# Building a two-helix minibinder against a flatworm acyl carrier protein

The target is an acyl carrier protein from Platyhelminthes, the flatworms. Proteins of this family carry growing fatty acid chains during their synthesis. The binder is a 71-residue minibinder.

Target sequence: MPSRSILFTHRSCRQINTLSFPFVPVNSFRQFSHGPPLTKPMIEDRVLLVLRLYDKVDGEKLNLKSELKKEFGLDSLDMVEVVMAMEEEFIFEIPDSDAQRFNTPLDIVQYICDKHDIYD

Starting design: SKAEKERIIRLAAPVLRSAMRKARRRYPGISRSILSNAFRAALRVLRKGISPNGIRRAERAFRRAVRRALQ

This is the structural model for those sequences.
Amino acid sequence: MPSRSILFTHRSCRQINTLSFPFVPVNSFRQFSHGPPLTKPMIEDRVLLVLRLYDKVDGEKLNLKSELKKEFGLDSLDMVEVVMAMEEEFIFEIPDSDAQRFNTPLDIVQYICDKHDIYD
Amino acid sequence: SKAEKERIIRLAAPVLRSAMRKARRRYPGISRSILSNAFRAALRVLRKGISPNGIRRAERAFRRAVRRALQ
């Protein structure tokens, strides 16, 4: 029976399985507060998923405490790109002064949690 | 001159983020994929010449990529 609803989930990019009434397209009626609540484990998973897409990142060794520059050889320009990817994934801006301090995925996770008032 | 490249990259980041903000304001509703692709195009240009002139070229590459995507 699911012939069309999968395409809706792709179009919302982070909102899935929303309403069953006459569906309003994601681009017209998206309210970020209607999606599932962000939790710290969800943020952790998404941060690691984004990082695993980078060729320099060895996904088998990657964990929340991995030092991205030291262990995987990311340079400063790679880190700028990583930060941009995180801004795209979580739809918010990260000032350069804050981004300069990121060293591990946990640093990024903690920053996002602080911005969304996610405790624990 | 690894230290000089680091300095140039620190100068470039706010320039490119400002360009992204300007594009969002100029083209309300512009897709995130267009902006991210334009950002990556700018980074590719900067990698070819990490210099003050390279920053200007990267910003131009960003704007060009946005314009091409909106044609």

The starting design laid two helices across the target. Its first helix carried arginines toward acidic residues: R17 formed salt bridges with the target's E87 and D96, while R21 and R24 did the same with E93. Nearby, I9 packed on the target's S76 and L77. On the second helix, F39 sat against the target's V80 and M84, R40 paired with E81 and E88, and R47 paired with D75 and D78. The site is therefore mixed, with greasy residues such as L77, V80, V83 and M84 ringed by acids.

Everything here is computed, not measured: a structure prediction model supplied the poses, and its own confidence in the interface was used to infer what each sequence change did. Whether any of these designs binds in reality is unknown.

Each trial below altered the baseline, meaning the best design up to that point.

**Trial-by-trial**

Trial 1. The mutations were R17F and M20I on helix 1 and R32F on helix 2. The modelled interface improved, and all three became part of the baseline. R17 had paired with the target's E87 and D96; F17 still lay against both but also packed on V80 and V83. I20 packed on M84, which M20 had only grazed, and F32 left I91 for M84, A85 and E88. The pose shifted too, with R24 now pairing with E87 and R25 with E93. A likely reason is that greasy side chains suit the nonpolar part of the site, though the three changes cannot be separated.

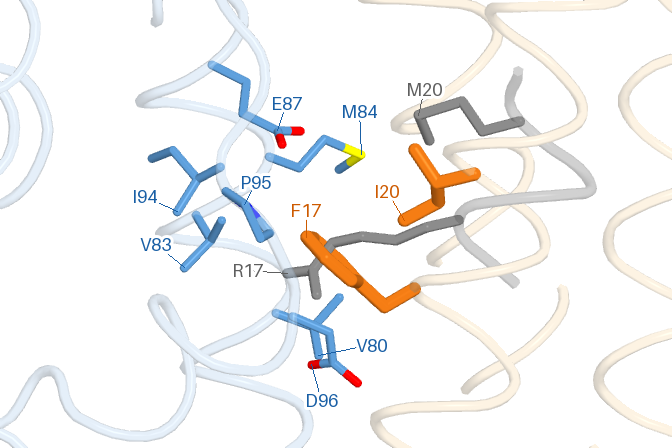
R17F and M20I near the target's V80, V83, M84, E87 and D96, with the old side chains in gray, the new ones in orange and the target's residues in blue. These views use one predicted model apiece and draw its polar contacts as dashes; some don't hold up in repeat predictions, and the text doesn't count them.

Trial 2. S36M, on helix 2, was tested alone. The modelled interface improved again, and M36 was kept. S36 had scarcely met the target's M84, whereas M36 packed on both M84 and E81. The longer, nonpolar side chain probably covers greasy surface that serine left open.

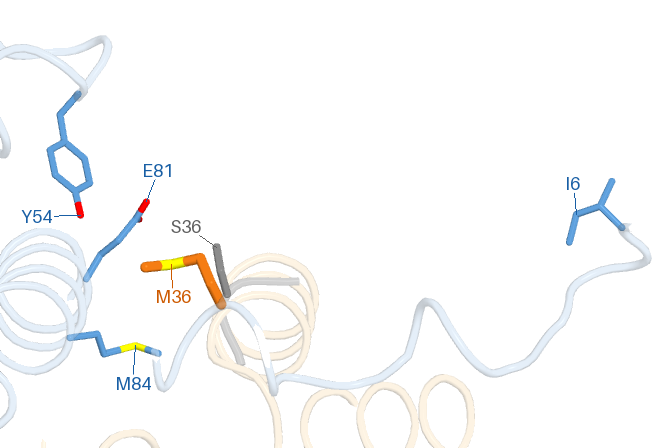
S36M beside the target's E81 and M84, with Y54 and I6 also drawn.

Trial 3. This trial combined A12V on helix 1 with L35I and F39Y on helix 2. The modelled interface deteriorated sharply, so the baseline stood. V12 gained packing on the target's L77, and Y39 hydrogen-bonded to L77's backbone but no longer packed on that residue. Elsewhere, F17 lost V80, and R47 lost its salt bridges with D75 and D78. Those losses may explain the drop, but not which mutation caused it.

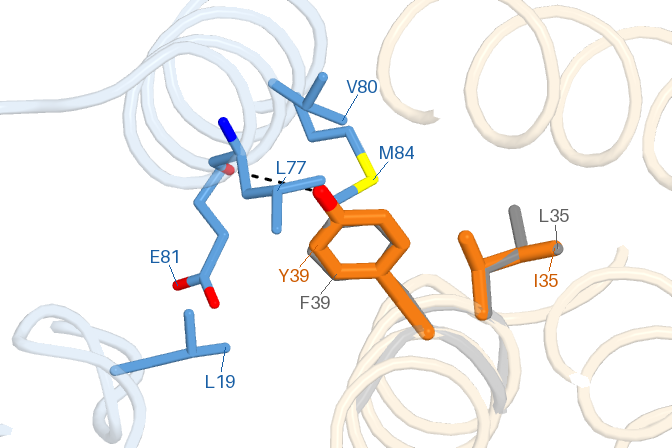
F39Y and L35I near the target's L77, V80, E81 and M84, with the old binder laid onto the new pose.

Trial 4. The mutations were F17L and R21Q on helix 1, with F32Y on helix 2. The modelled interface deteriorated, and none was kept. L17 gave up the target's V83 for A99. R21 had paired with E87 and E93 and hydrogen-bonded to the backbone of I94; Q21 merely grazed D96. Y32 kept the contacts of F32. Lost charge pairing at position 21 is a plausible factor, but the mutations came as a set.

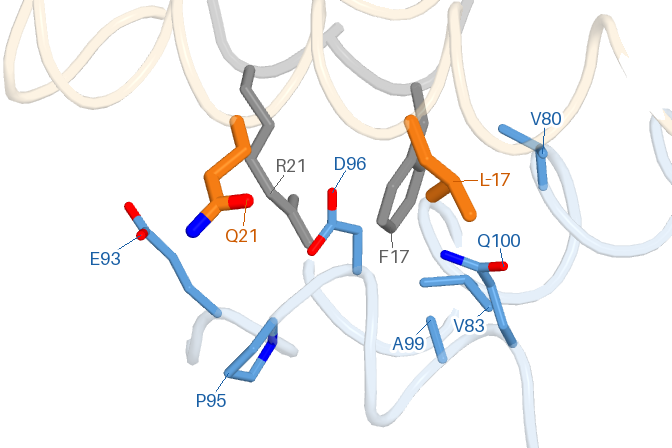
F17L and R21Q near the target's V80, V83, E93, D96 and A99.

Trial 5. R21E on helix 1 was paired with L35A on helix 2. The modelled interface deteriorated sharply, and the baseline was unchanged. The model did not settle on a trustworthy placement, so the new contacts cannot be read. R21 had been bonded to the target's E87 and E93, and a glutamate there would probably be repelled by them. L35 had only skimmed M84.

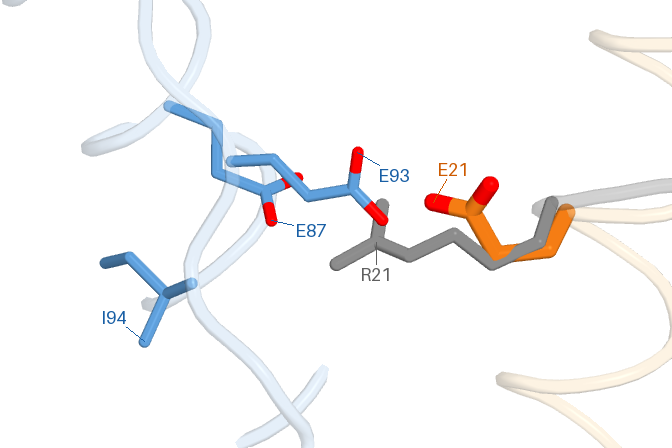
R21E near the target's E87, E93 and I94, with the variant laid onto the earlier design's pose.

Trial 6. F39H, on helix 2, was tested alone. The modelled interface deteriorated sharply, and F39 stayed. The phenylalanine had packed on the target's L77, V80, E81 and M84; H39 kept only V80 and E81. The more polar ring probably made a poorer partner for this greasy patch in that setting.

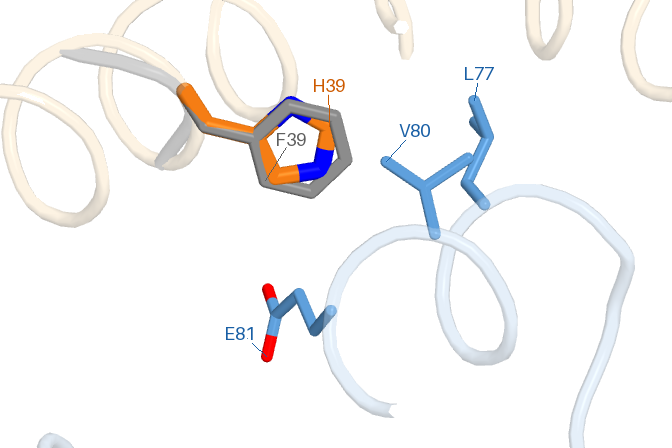
F39H near the target's L77, V80 and E81, with the old binder laid onto the new pose.

Trial 7. Three helix 1 mutations came together: A12L, F17Y and I20A. The modelled interface deteriorated sharply, and all were dropped. In the baseline, A12 grazed the target's L77, F17 packed on V80, V83 and D96, and I20 packed on M84. The variant had no reliable pose, so its contacts offer no explanation.

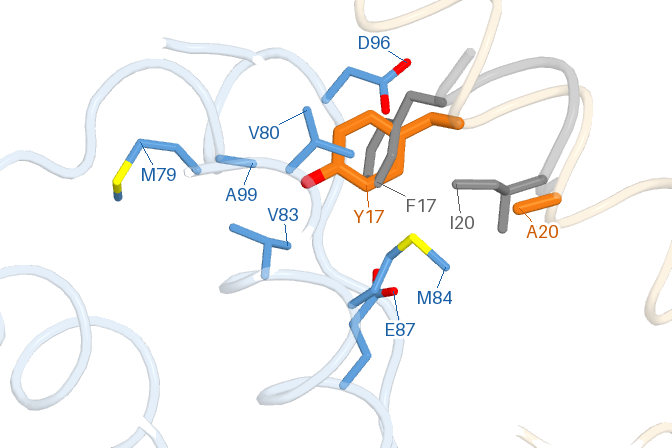
F17Y and I20A near the target's V80, V83, M84, E87 and D96.

Trial 8. A13Y, on helix 1, was tested alone. The modelled interface deteriorated sharply, and A13 was retained. A13 had packed on the target's S76. Y13 did that too, while adding V80, Q100 and a hydrogen bond to the backbone of D96, yet the whole pose shifted. The extra bulk probably cost more than the new contacts returned.

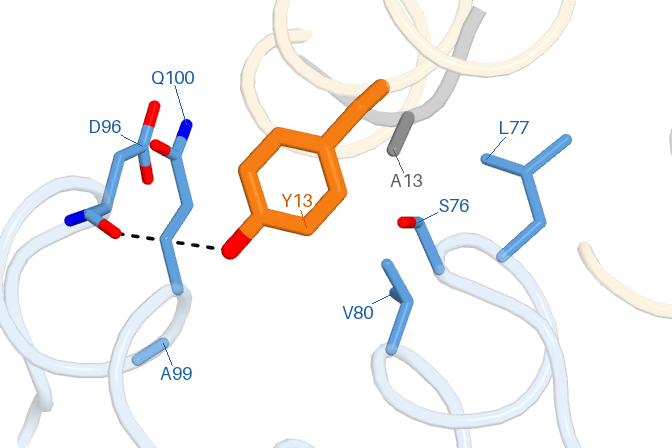
A13Y near the target's S76, V80, D96 and Q100.

Trial 9. A13M and F17Y, both on helix 1, were tried together. The modelled interface deteriorated sharply, and neither was carried forward. No dependable pose emerged to show what M13 or Y17 touched. Before the change, A13 met the target's S76, and F17 met V80, V83 and D96. Added bulk at position 13 may again be at fault, but this pair cannot prove it.

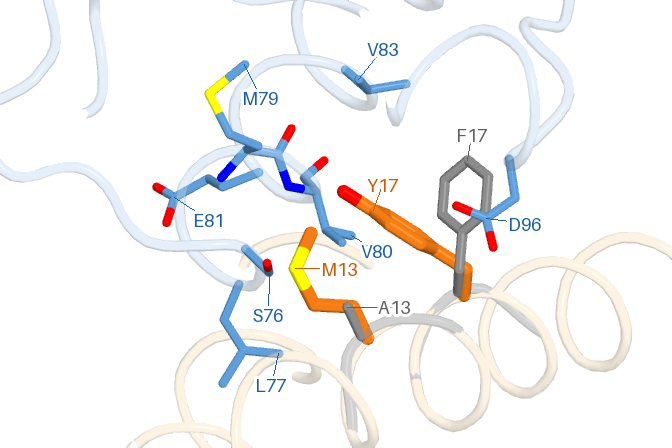
F17Y and A13M near the target's S76, V80, V83 and D96, with the variant laid onto the earlier design's pose.

Trial 10. The mutations were I9T and F17Y on helix 1 and L35M on helix 2. The modelled interface hardly changed, and the baseline was left as it was. T9 held the contacts of I9 with the target's D75 and L77. Y17 kept V80, V83 and D96 and added hydrogen bonds to E87 and to the backbone of I94. M35, like L35, only brushed M84. The preserved packing fits the flat result.

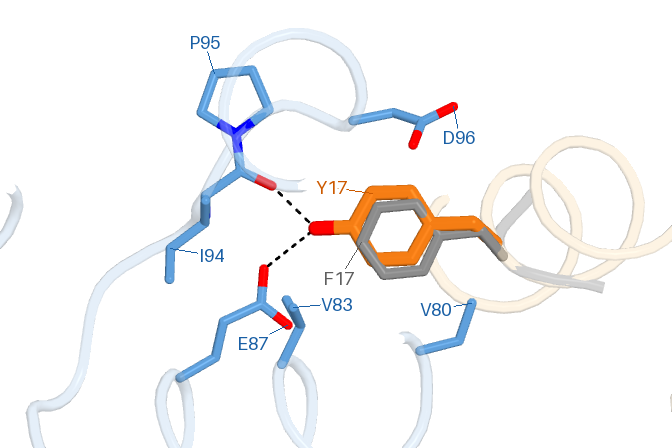
F17Y near the target's V80, V83, E87, I94 and D96.

Trial 11. K22R on helix 1 was combined with L43A on helix 2. The modelled interface improved, and both mutations joined the baseline. Neither K22 nor R22 had a steady contact with the target. L43 had packed on the target's L77, which A43 barely reached. The contacts do not explain the gain, and the two mutations were not tested apart.

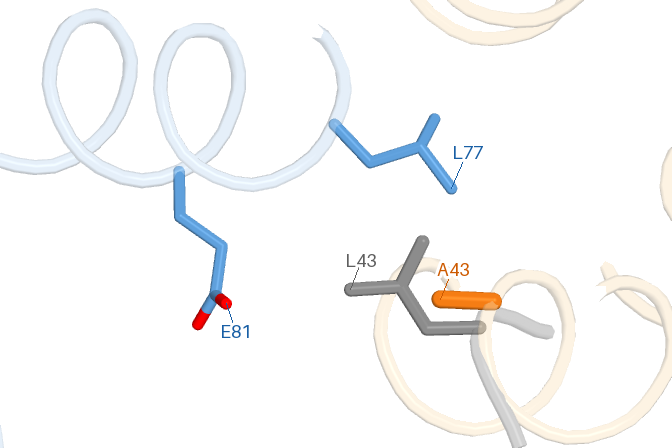
L43A near the target's L77 and E81.

Trial 12. F39K, on helix 2, was tested alone. The modelled interface deteriorated sharply, so F39 remained. K39 kept F39's packing on the target's L77, V80, E81 and M84, then added a salt bridge with E81 and a hydrogen bond to L77's backbone. On contacts alone this looks favorable, so they do not account for the result.

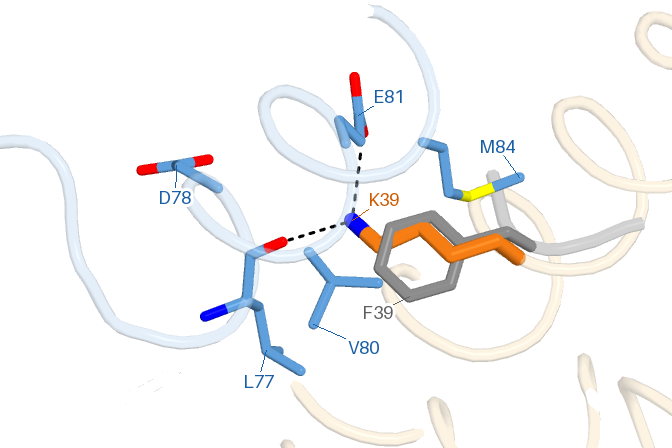
F39K near the target's L77, V80, E81 and M84.

Trial 13. P14A on helix 1 was combined with F32H, L35V and R47E on helix 2. The modelled interface deteriorated sharply, and the whole set was discarded. The variant's pose was too uncertain to read. In the baseline, F32 packed on the target's M84, A85 and E88, and R47 paired with D75 and D78 despite lying near the like-charged K56. Reversing the charge at 47 would be expected to repel those acids, though any of the four could have contributed.

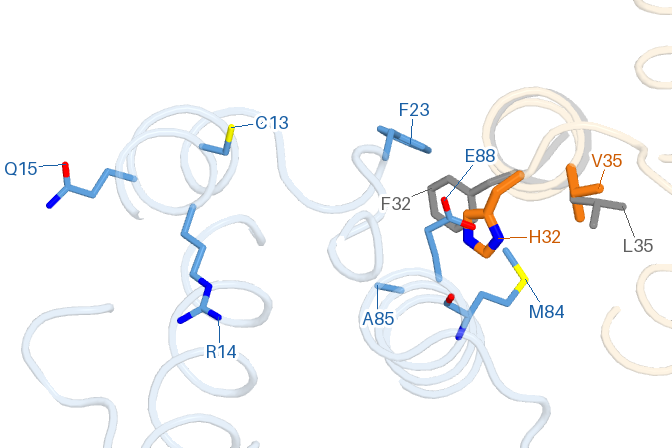
F32H and L35V near the target's M84, A85 and E88.

Trial 14. R24K, on helix 1, was tested alone. The modelled interface hardly changed, and R24 was kept. R24 had a salt bridge with the target's E87, while K24 only grazed E87 and E93. Keeping the positive charge near these acids may be why so little was lost.

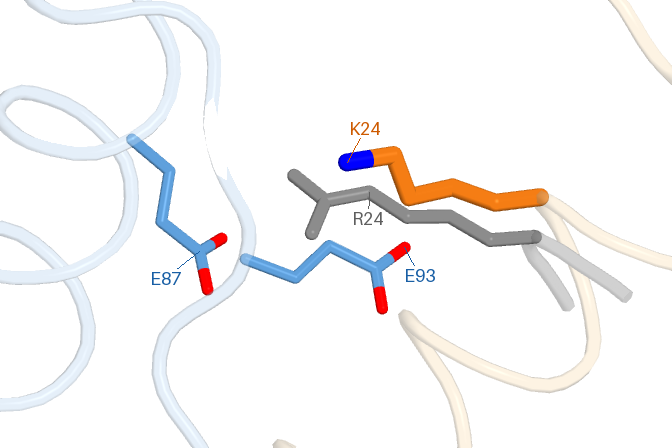
R24K near the target's E87 and E93.

Trial 15. The mutations were I20T and R21Q on helix 1, with F39H and L46V on helix 2. The modelled interface improved, and all four entered the baseline. T20 still packed on the target's M84. Q21 replaced a salt bridge to E87 with a hydrogen bond and kept its bond to the backbone of I94. H39 gave up packing on L77 but hydrogen-bonded to its backbone, while V46 packed on L77. Polar groups that still find partners may explain the tolerance, but no single mutation earns the credit.

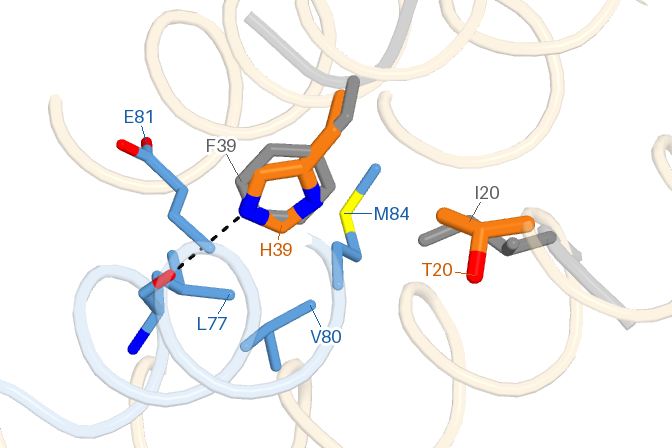
F39H and I20T near the target's L77, V80, E81 and M84.

Trial 16. I9T, on helix 1, was tested alone. The modelled interface hardly changed, and I9 stayed. T9 lost contact with the target's S76 but still packed on D75 and L77, which probably explains the small effect.

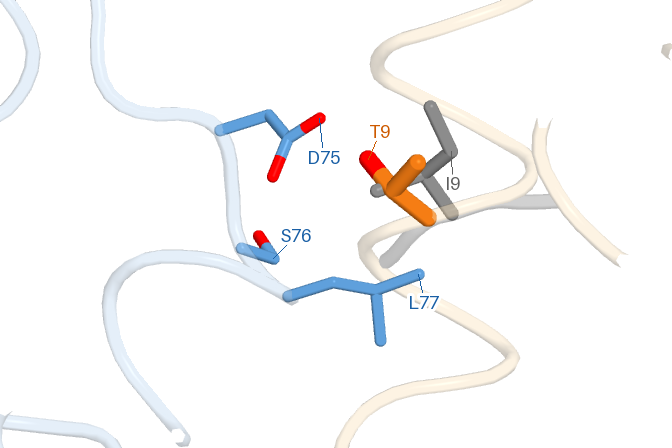
I9T near the target's D75, S76 and L77, with the old binder laid onto the new pose.

Trial 17. A12R and L16T on helix 1 joined F32L on helix 2. The modelled interface deteriorated sharply, and the baseline held. With no credible pose, the new contacts are unknown. L16 had packed on the target's L77, and F32 on M84, A85 and E88. Losing greasy surface at 16 may have hurt, but the trial does not isolate it.

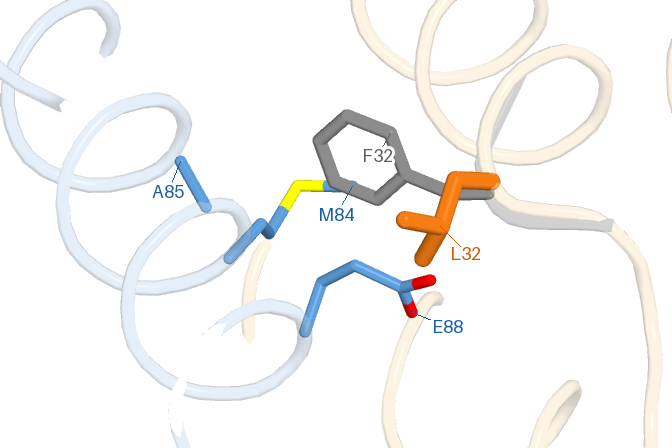
F32L near the target's M84, A85 and E88, with the variant laid onto the earlier design's pose.

Trial 18. P14Y on helix 1 was combined with R40K and R47L on helix 2. The modelled interface deteriorated sharply, and none was adopted. Again the pose was unreliable. P14 had grazed the target's D96 and Q100, R40 had paired with E81, and R47 with D75 and D78. Removing the charge at 47 is a likely contributor, not a proven one.

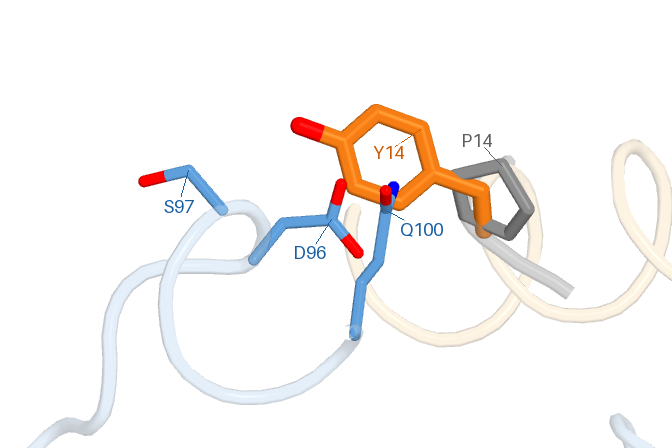
P14Y near the target's D96, S97 and Q100, with the variant laid onto the earlier design's pose.

**The final design**

The best design was the one reached in trial 15. Its modelled interface was far better than the starting design's, and its predicted pose is confident.

Final design: SKAEKERIIRLAAPVLFSATQRARRRYPGISFSILMNAHRAAARVVRKGISPNGIRRAERAFRRAVRRALQ

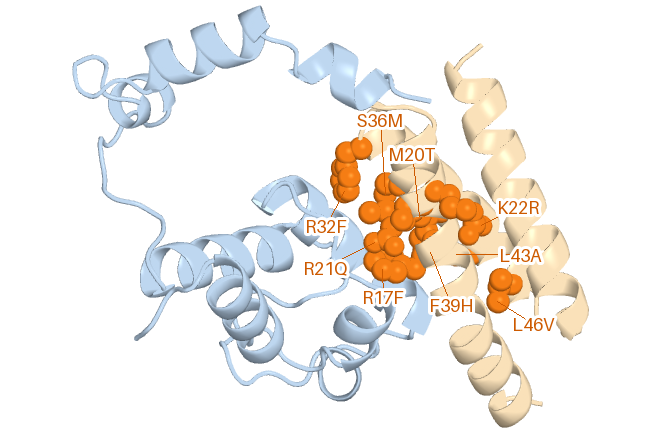
The whole final complex, with the target in pale blue, the binder in pale orange and the side chains that differ from the start as orange spheres.

**What this target wants from a binder**

The predictions favor a greasy core within a positively charged rim. At the core, position 17 favors an aromatic side chain facing the target's V80 and V83. Phenylalanine served well; tyrosine held level in one combination but appeared in two that failed badly. Position 32 favors phenylalanine against M84 and A85, since tyrosine, histidine and leucine appeared only in sets that lost ground. Methionine at 36 has the clearest support, having improved the modelled interface by itself.

Around the core, the predictions favor arginine at 47, facing the target's D75 and D78, and a positive charge at 24, near E87. Position 21 accepted arginine, or glutamine when it could still bond to E87. Glutamate at 21 or 47 is best avoided beside so many acids, although both were tested only in combination.

Small residues look best at 12 and 13: tyrosine at 13 was harmful alone, and every larger residue at 12 came in a failing set. Position 9 is forgiving, with isoleucine and threonine nearly equal. Position 39 depends on its surroundings, as histidine failed alone but belonged to a later set that improved. Lysine there, like tyrosine at 13, carries a broader lesson: adding contacts does not guarantee a better predicted interface.